Nanobody variants against an FeS cluster biogenesis domain-containing protein

The target was an FeS cluster biogenesis domain-containing protein: MIQLTSAAYQEINRLRIRANQPSALCRLDLQPSSCAQWSYLLSLDTVVAEDDEAYCYEGDQGCELRLLVKRDRLDYIRNLKIDFSEDLMGGAFRFDNPLATESCRCGYAFAIR

The starting binder was this nanobody, with both chains numbered sequentially: ELQLVESGGGLVQAGGSLTVSCAASGDLSSAYAVGWSRQAPGKERELVAEIIGRVFAVYADTVKGRFTISRDNAKNTLYLQMNSLKPEDTAMYYCAAEEKLPSSGPSDHWGQGTQVTVSG

Predicted complex (target, then binder):
Amino acid sequence: MIQLTSAAYQEINRLRIRANQPSALCRLDLQPSSCAQWSYLLSLDTVVAEDDEAYCYEGDQGCELRLLVKRDRLDYIRNLKIDFSEDLMGGAFRFDNPLATESCRCGYAFAIR
Amino acid sequence: ELQLVESGGGLVQAGGSLTVSCAASGDLSSAYAVGWSRQAPGKERELVAEIIGRVFAVYADTVKGRFTISRDNAKNTLYLQMNSLKPEDTAMYYCAAEEKLPSSGPSDHWGQGTQVTVSG
Repeated sequence: MIQLTSAAYQEINRLRIRANQPSALCRLDLQPSSCAQWSYLLSLDTVVAEDDEAYCYEGDQGCELRLLVKRDRLDYIRNLKIDFSEDLMGGAFRFDNPLATESCRCGYAFAIR
Repeated sequence: ELQLVESGGGLVQAGGSLTVSCAASGDLSSAYAVGWSRQAPGKERELVAEIIGRVFAVYADTVKGRFTISRDNAKNTLYLQMNSLKPEDTAMYYCAAEEKLPSSGPSDHWGQGTQVTVSG
């Protein structure tokens, strides 16, 4: 199960509104990284594919946000926790991956060895 | 002052692929959002893709599933991988950055652009 904190949930909703896509699905993907094996990427999507696993995050009216992850990526990020931290310089998503054996200093890339 | 220089544009056949790059003179990680916009002749500039908060990608509907934005913090470089290109993707592609702190100056920085031409 992939966890979203309340802060991460709220920031994703704000970004959906900023993009004028208030009903979009959120996709979590992994891309090759120069500082580690994989880097996290969040994006908006409108289609659930057959190989997607979907997680539902509830708001006041039931499931208001779905997070999509390809099933073959789950072995890399099972029980990942996604948080968001806001400060005076701006905000950043934070990723806590229990499966990672290495993480980049930036916090957006990891490896499993 | 953040300066942005695009490269990698060129002529490509429809259905083909191309990667454009944006090298920054300043630290891209200090920008709130970095991304790509494009402008075809006679049309308004439109957002193509952007990364917000370092990891949150947004794509225009016309490029979803075909284009991938990425960044390499070690090289201070933003990339746009364009696959399954169509003639309607022909445009000047601009790299842009938005700063978070409005009181620190202008919120947008733009490069001079790199031309992508898709022949069909």

Every structure and binding outcome here was computed by a model, and none was measured.

Mutant 1. The binder's CDR2 received I to T at position 52 and V to G at position 55. I52 had rested on target L15 and R18, while V55 paired its backbone with target L42 and touched F93, F95 and Y108. Predicted affinity fell sharply. No reliable complex emerged, probably because both edits removed nonpolar surface.

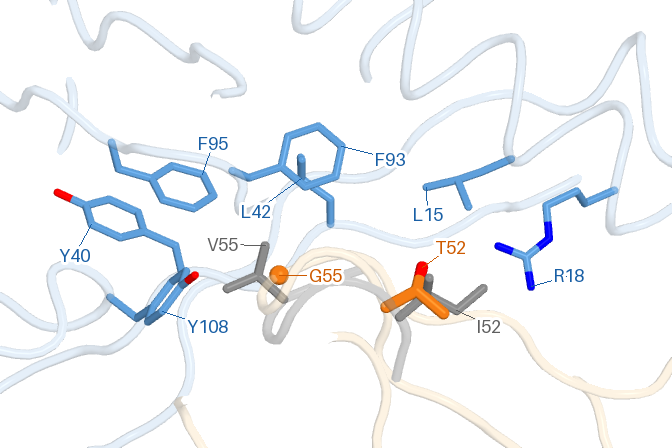
The edits V to G at position 55 and I to T at position 52, old side chains gray and new orange, with target residues including L15, L42 and F93 in blue. Only one of the repeated predictions is pictured each time, with dashes for its possible hydrogen bonds; some don't hold up in repeat predictions, and the text doesn't count them.

Mutant 2. The edits were Y to D at position 32, G to S at 53, F to S at 56 and A to T at 57. Binder Y32 had hydrogen-bonded to target R14, G53 grazed the surface, F56 sat among target I12, L15, L42, L44 and F93, and A57 lay along target L41 and L42. The mutant was far inferior by the score. It could not be placed with confidence, perhaps because serine left that hydrophobic pocket empty.

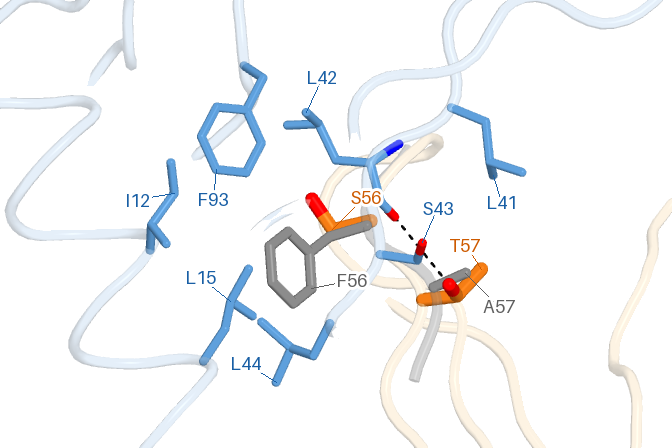
F to S at position 56 and A to T at position 57, with target L15, L41, L42 and F93.

Mutant 3. Y to E at position 32 and F to S at position 56 replaced the rings that met target R14 and the hydrophobic pocket. The pair was predicted to weaken binding greatly. No dependable pose remained, and the pocket was again a plausible cause.

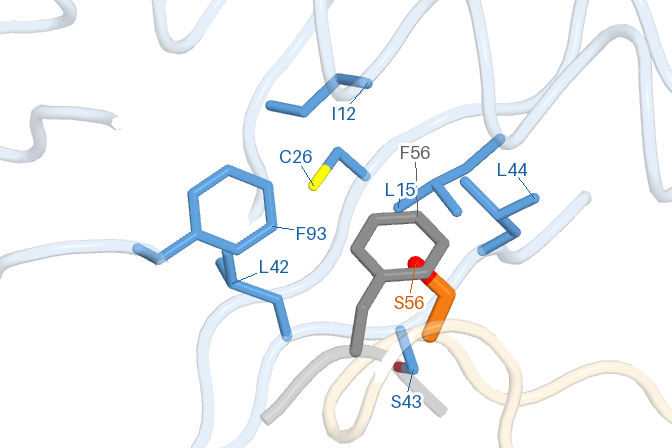
F to S at position 56, with target I12, L15, L44 and F93.

Mutant 4. L to F at position 101 changed a CDR3 residue that had no lasting contact with the target. Predicted affinity rose, and this became the running best. The ring lay against target F84, E86 and G90, apparently reaching surface that leucine could not hold. Binder Y32 and F56 also gained contacts, while D72 lost its hydrogen bond to target S34.

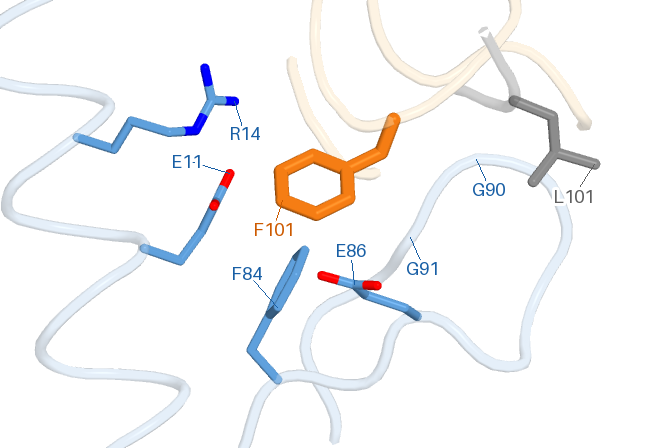
L to F at position 101, the old binder laid onto the new pose, with target F84, E86 and G90.

Mutant 5. This combined Y to A at position 32, R to V at 54, F to I at 56 and F to W at 101. In that order, the old residues had met target E11 and R14, Y108, the pocket, and the F84 patch. Predicted affinity dropped far below the running best. With no trustworthy pose, the loss could not be traced to one edit.

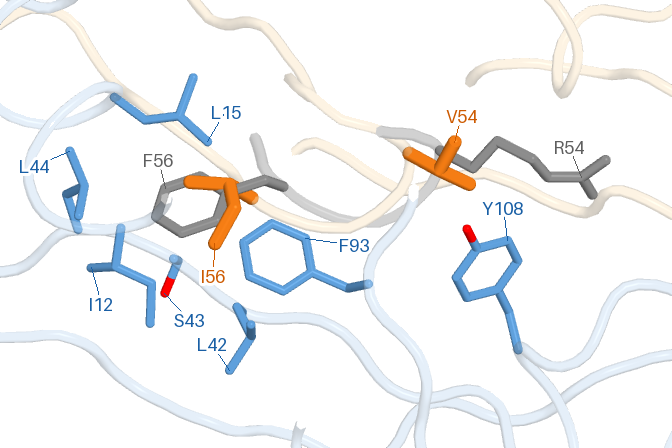
F to I at position 56 and R to V at position 54, with target L15, F93 and Y108.

Mutant 6. S to R at position 30 came with R to G at 54, V to G at 55 and F to S at 56. Binder S30 had touched target M89, and the others covered the surface from target Y108 to the pocket. By the score, the mutant was inferior. The binder adopted a different pose, with the new glycines only brushing target A19 and the other new residues disengaged, suggesting that CDR2 had lost its anchor.

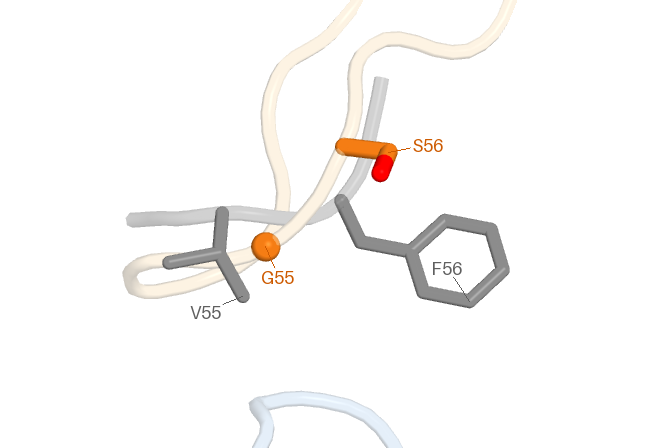
F to S at position 56 and V to G at position 55, the old binder laid onto the new pose, with no target residue near enough to draw.

Mutant 7. V to Y at position 55 enlarged a side chain lying on target L42, F93, F95 and Y108. The edit was predicted to weaken binding. Tyrosine kept the backbone pairing and aromatic neighbours and added hydrogen bonds to the backbone of target G107 and Y108. Packing was lost between this position and target L42, and between binder F56 and target I12, but the contacts did not clearly explain the result.

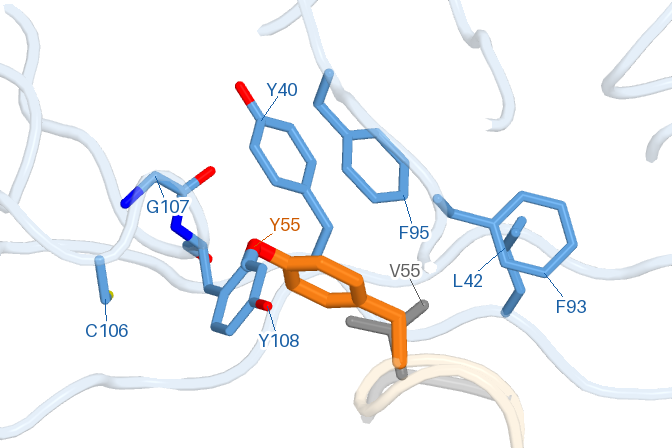
V to Y at position 55, with target F93, F95, G107 and Y108.

Mutant 8. F to Y at position 56 added a hydroxyl to the ring enclosed by target I12, L15, C26, L42, S43, L44 and F93. Predicted affinity fell steeply, and no convincing complex formed. The pocket probably offered neither room nor a hydrogen-bond partner for the polar tip.

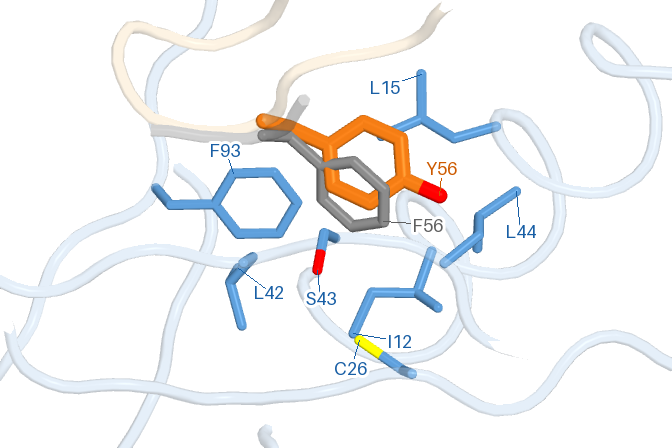
F to Y at position 56, with target I12, L15, C26 and F93.

Mutant 9. The edits were I to T at position 52, G to R at 53, R to G at 54 and V to G at 55. This stretch had touched target L15, R18, L42 and the aromatic patch of F93, F95 and Y108. The result was far inferior by the score. Its pose was uncertain, plausibly because the glycines removed packing and loosened the loop while arginine crowded it.

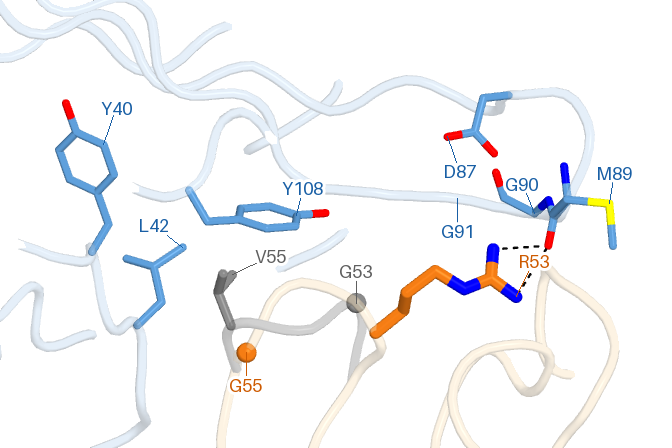
G to R at position 53 and V to G at position 55, with target Y40, D87, G91 and Y108.

Mutant 10. V to P at position 58 altered a residue that only grazed target A19. A large fall in predicted affinity followed, with no reliable pose. So light a contact could hardly explain it. More likely proline, which restricts the backbone and lacks an amide hydrogen, distorted the segment that paired with target L42.

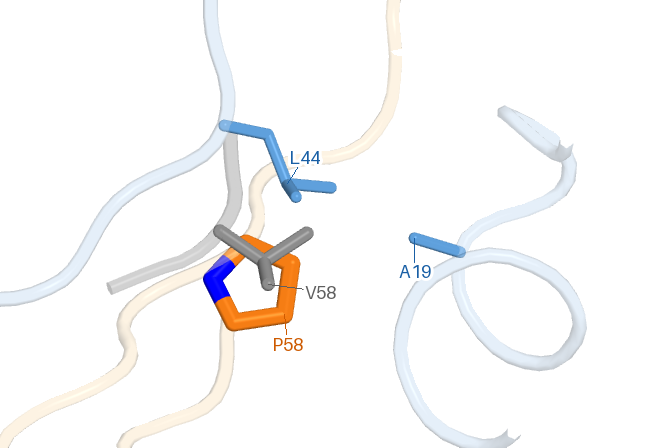
V to P at position 58, with target A19 and L44.

Mutant 11. V to G at position 55, F to S at 56 and A to T at 57 joined F to L at 101. The old residues had engaged the target's aromatic patch, pocket, L42 backbone and F84 patch. Together the edits were predicted to weaken binding severely. The binder found no settled position, consistent with losing packing in both CDR2 and CDR3.

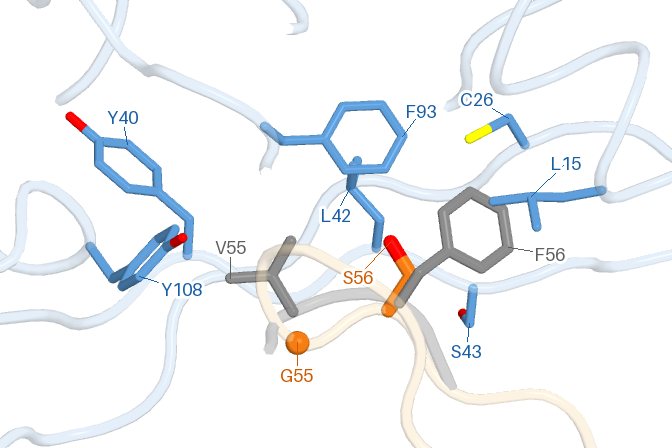
F to S at position 56 and V to G at position 55, laid onto the earlier pose, with target L15, L42, F93 and Y108.

Mutant 12. Y to D at position 32 replaced a side chain that hydrogen-bonded to target E11 and R14 and touched G90. Predicted affinity was about unchanged, and mutant 4 remained the running best. Aspartate made no persistent contact, and the pose shifted, breaking the salt bridge from binder E98 to target R18. New packing on target Y40 and L41 may have compensated.

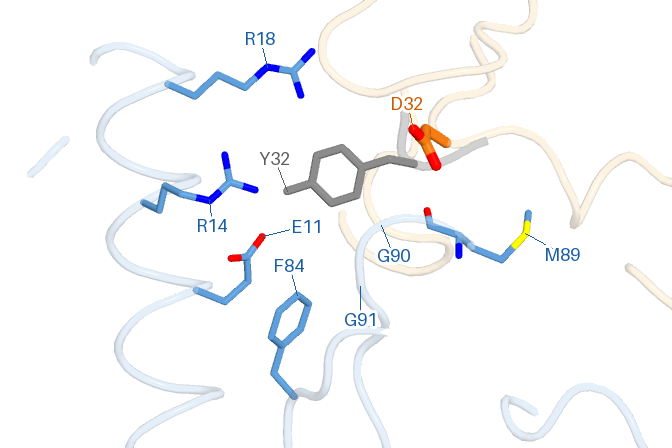
Y to D at position 32, with target E11, R14 and G90.

Mutant 13. This carried Y to H at position 32, V to L at 55, F to L at 56 and F to I at 101. The old residues had met target E11 and R14, the aromatic patch, the pocket and the F84 patch. It was roughly level by the score and was not kept. In a shifted pose, binder L55 still touched target F93 and F95, and L56 touched target L15, L42 and L44, suggesting that leucines could serve there. Binder H32 and I101 made little contact, and the salt bridges to target R18 disappeared, perhaps offset by new contacts with target A19, S43 and M89.

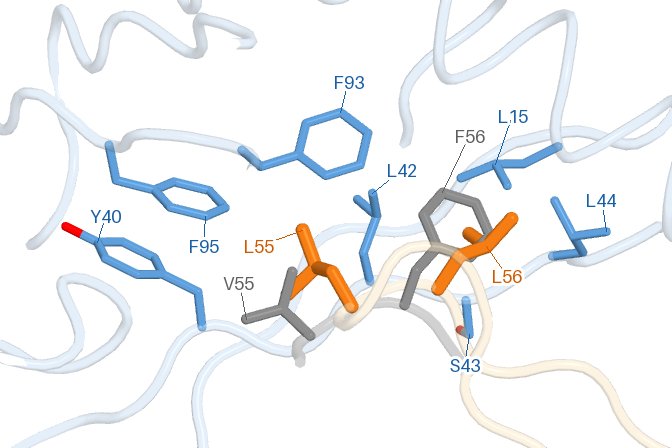
F to L at position 56 and V to L at position 55, with target L15, L42, F93 and F95.

Mutant 14. V to Y at position 55, on the target's aromatic patch, was paired with Y to H at position 59, which had skimmed target Q21. The pair was predicted to strengthen binding and joined F101 in the running best. Binder Y55 nestled among target Y40, F93, F95 and Y108 and hydrogen-bonded to the G107 backbone, while binder F101 gained a backbone bond to target G90. Since tyrosine alone had been inferior, H59 may have helped indirectly, though it made no steady contact that would explain how.

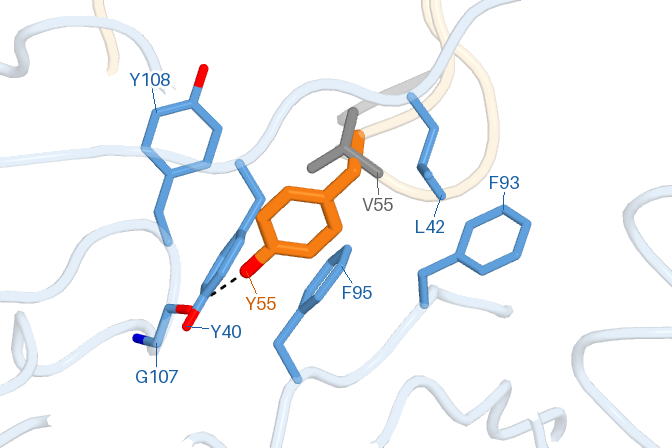
V to Y at position 55, with target Y40, F93, F95, G107 and Y108.

Mutant 15. The edits were Y to D at position 32, Y to G at 55, F to S at 56 and F to L at 101. Binder Y32 and F101 had flanked target F84, while Y55 and F56 occupied the aromatic patch and pocket. Predicted affinity fell a long way. No credible pose survived, probably because so much aromatic packing went at once.

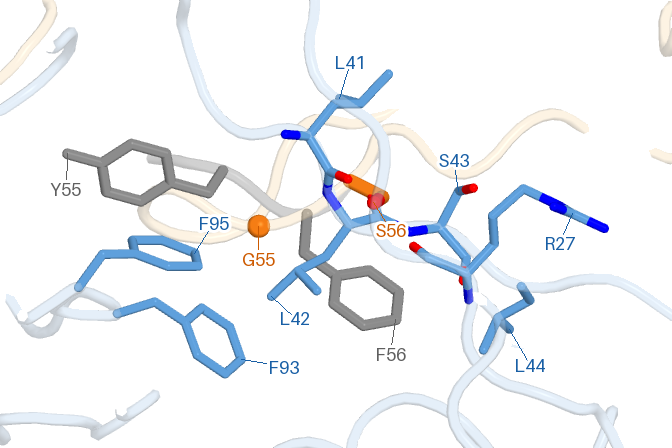
F to S at position 56 and Y to G at position 55, laid onto the earlier pose, with target L42, L44, F93 and F95.

Mutant 16. A to S at position 33 came with A to L at 57, H to Y at 59 and K to L at 100. Binder A57 had paired with the backbone of target L42, A33 and K100 grazed target R18 and G90 respectively, and H59 had no regular partner. The mutant was superior by the score and became the running best. The pose shifted: binder L57 kept the pairing and covered target L41, L100 met target G91, and the Y59 backbone bonded to target Q21, while S33 stayed peripheral. Added nonpolar contact was a likely reason, though no edit was tested alone.

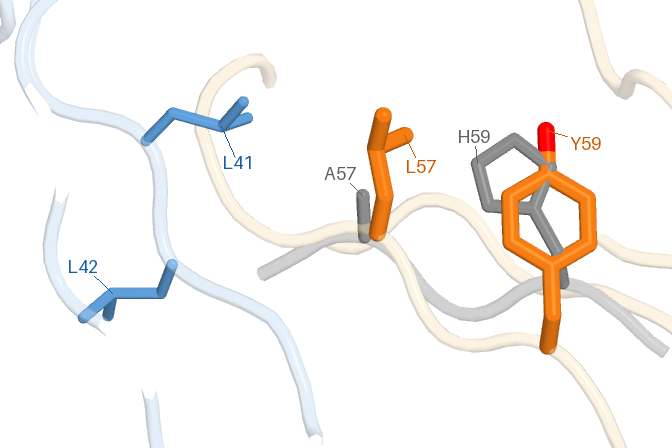
A to L at position 57 and H to Y at position 59, with target L41 and L42.

Mutant 17. This combined Y to R at position 55, E to R at 98, L to T at 100 and P to S at 102. Binder Y55 had lain on the aromatic patch, E98 formed salt bridges with target R14 and R18, L100 touched target G91, and P102 touched target E86 and D87. The edits were predicted to weaken binding greatly. Binder R55 kept part of the packing and bonded to target S39 and Y40, but T100 and S102 lost contact. Binder R98 stood near target R18, so charge repulsion probably contributed.

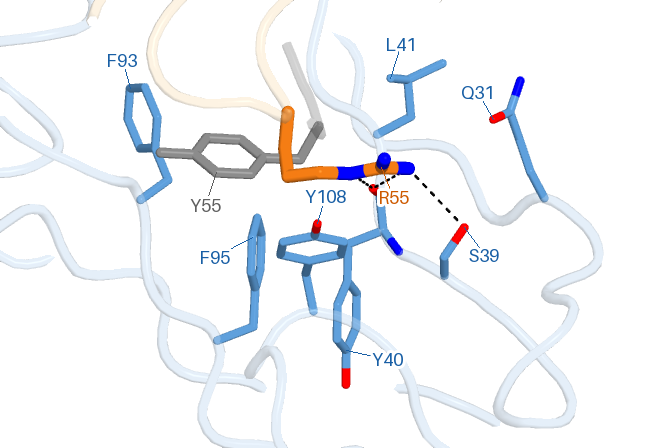
Y to R at position 55, with target S39, Y40, F95 and Y108.

Mutant 18. Y to G at position 55 and F to S at position 56 replaced the rings on the target's aromatic patch and in its pocket. This was far inferior to the running best by the score. No pose was well supported, suggesting that the remaining interface could not make up for this pair.

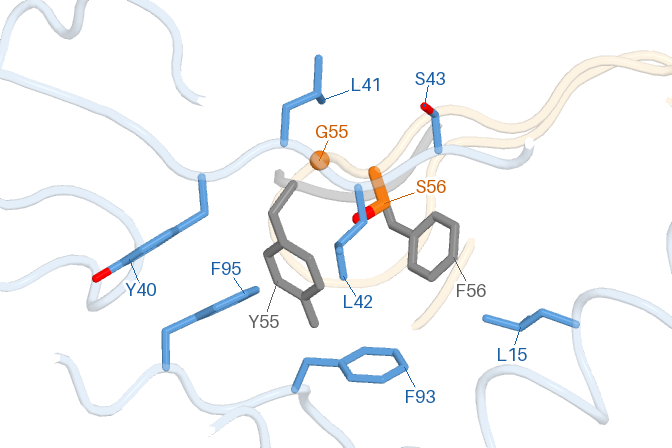
F to S at position 56 and Y to G at position 55, laid onto the earlier pose, with target L15, L42, F93 and F95.

Mutant 19. The edits were Y to R at position 32, L to Y at 57, V to Y at 58 and L to K at 100. Binder Y32 had contacted target E11, F84 and G91, and the others touched target L41, L44 and G91 respectively. Predicted affinity fell heavily, leaving no reliable structure. The tyrosines may have crowded the target strand, and the positive charges may have been unwelcome near target R14.

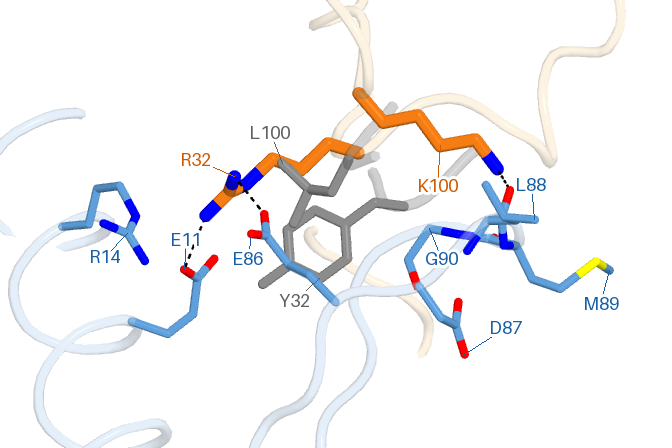
Y to R at position 32 and L to K at position 100, with target E11, R14, E86 and G90.

The overall best was mutant 16, far superior to the start by the score and modelled with a confident interface. It carried A to S at position 33, V to Y at 55, A to L at 57, K to L at 100 and L to F at 101.

Its sequence was: ELQLVESGGGLVQAGGSLTVSCAASGDLSSAYSVGWSRQAPGKERELVAEIIGRYFLVYADTVKGRFTISRDNAKNTLYLQMNSLKPEDTAMYYCAAEELFPSSGPSDHWGQGTQVTVSG

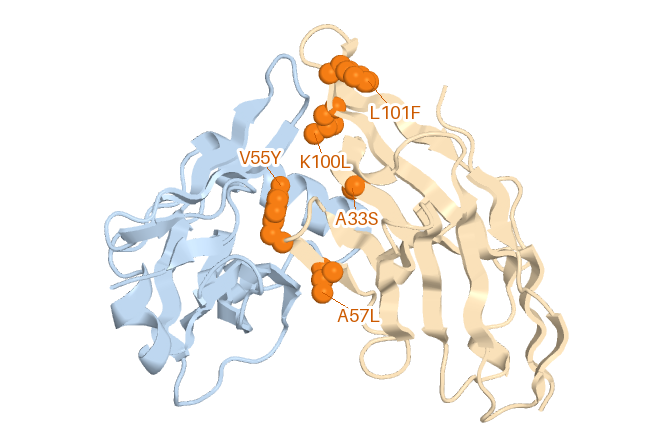
The whole final complex, target pale blue and binder pale orange, with side chains that differ from the start as orange spheres.

The predictions favored a binder built around CDR2, with the backbone at positions 55 and 57 paired to target L42. Position 56 needed a hydrophobic side chain for the pocket at target L15, L44 and F93: phenylalanine served, and leucine was tolerated in one combination. Position 55 called for packing on target F93, F95 and Y108, with tyrosine helping only in some contexts. Nonpolar residues at 52, 57 and 58 completed this core.

In CDR3, the predictions favored phenylalanine at 101, the only edit to help on its own, although it was not among the final pose's main contacts. Leucine at 100 belonged to a favorable combination. Binder E50 and E98 complemented target R18, but those salt bridges, like binder Y32, could be lost at little predicted cost when the pose adjusted. The predictions disfavored tyrosine at 56 and proline at 58, along with every combination that put glycine at 55, serine at 56 or arginine at 98.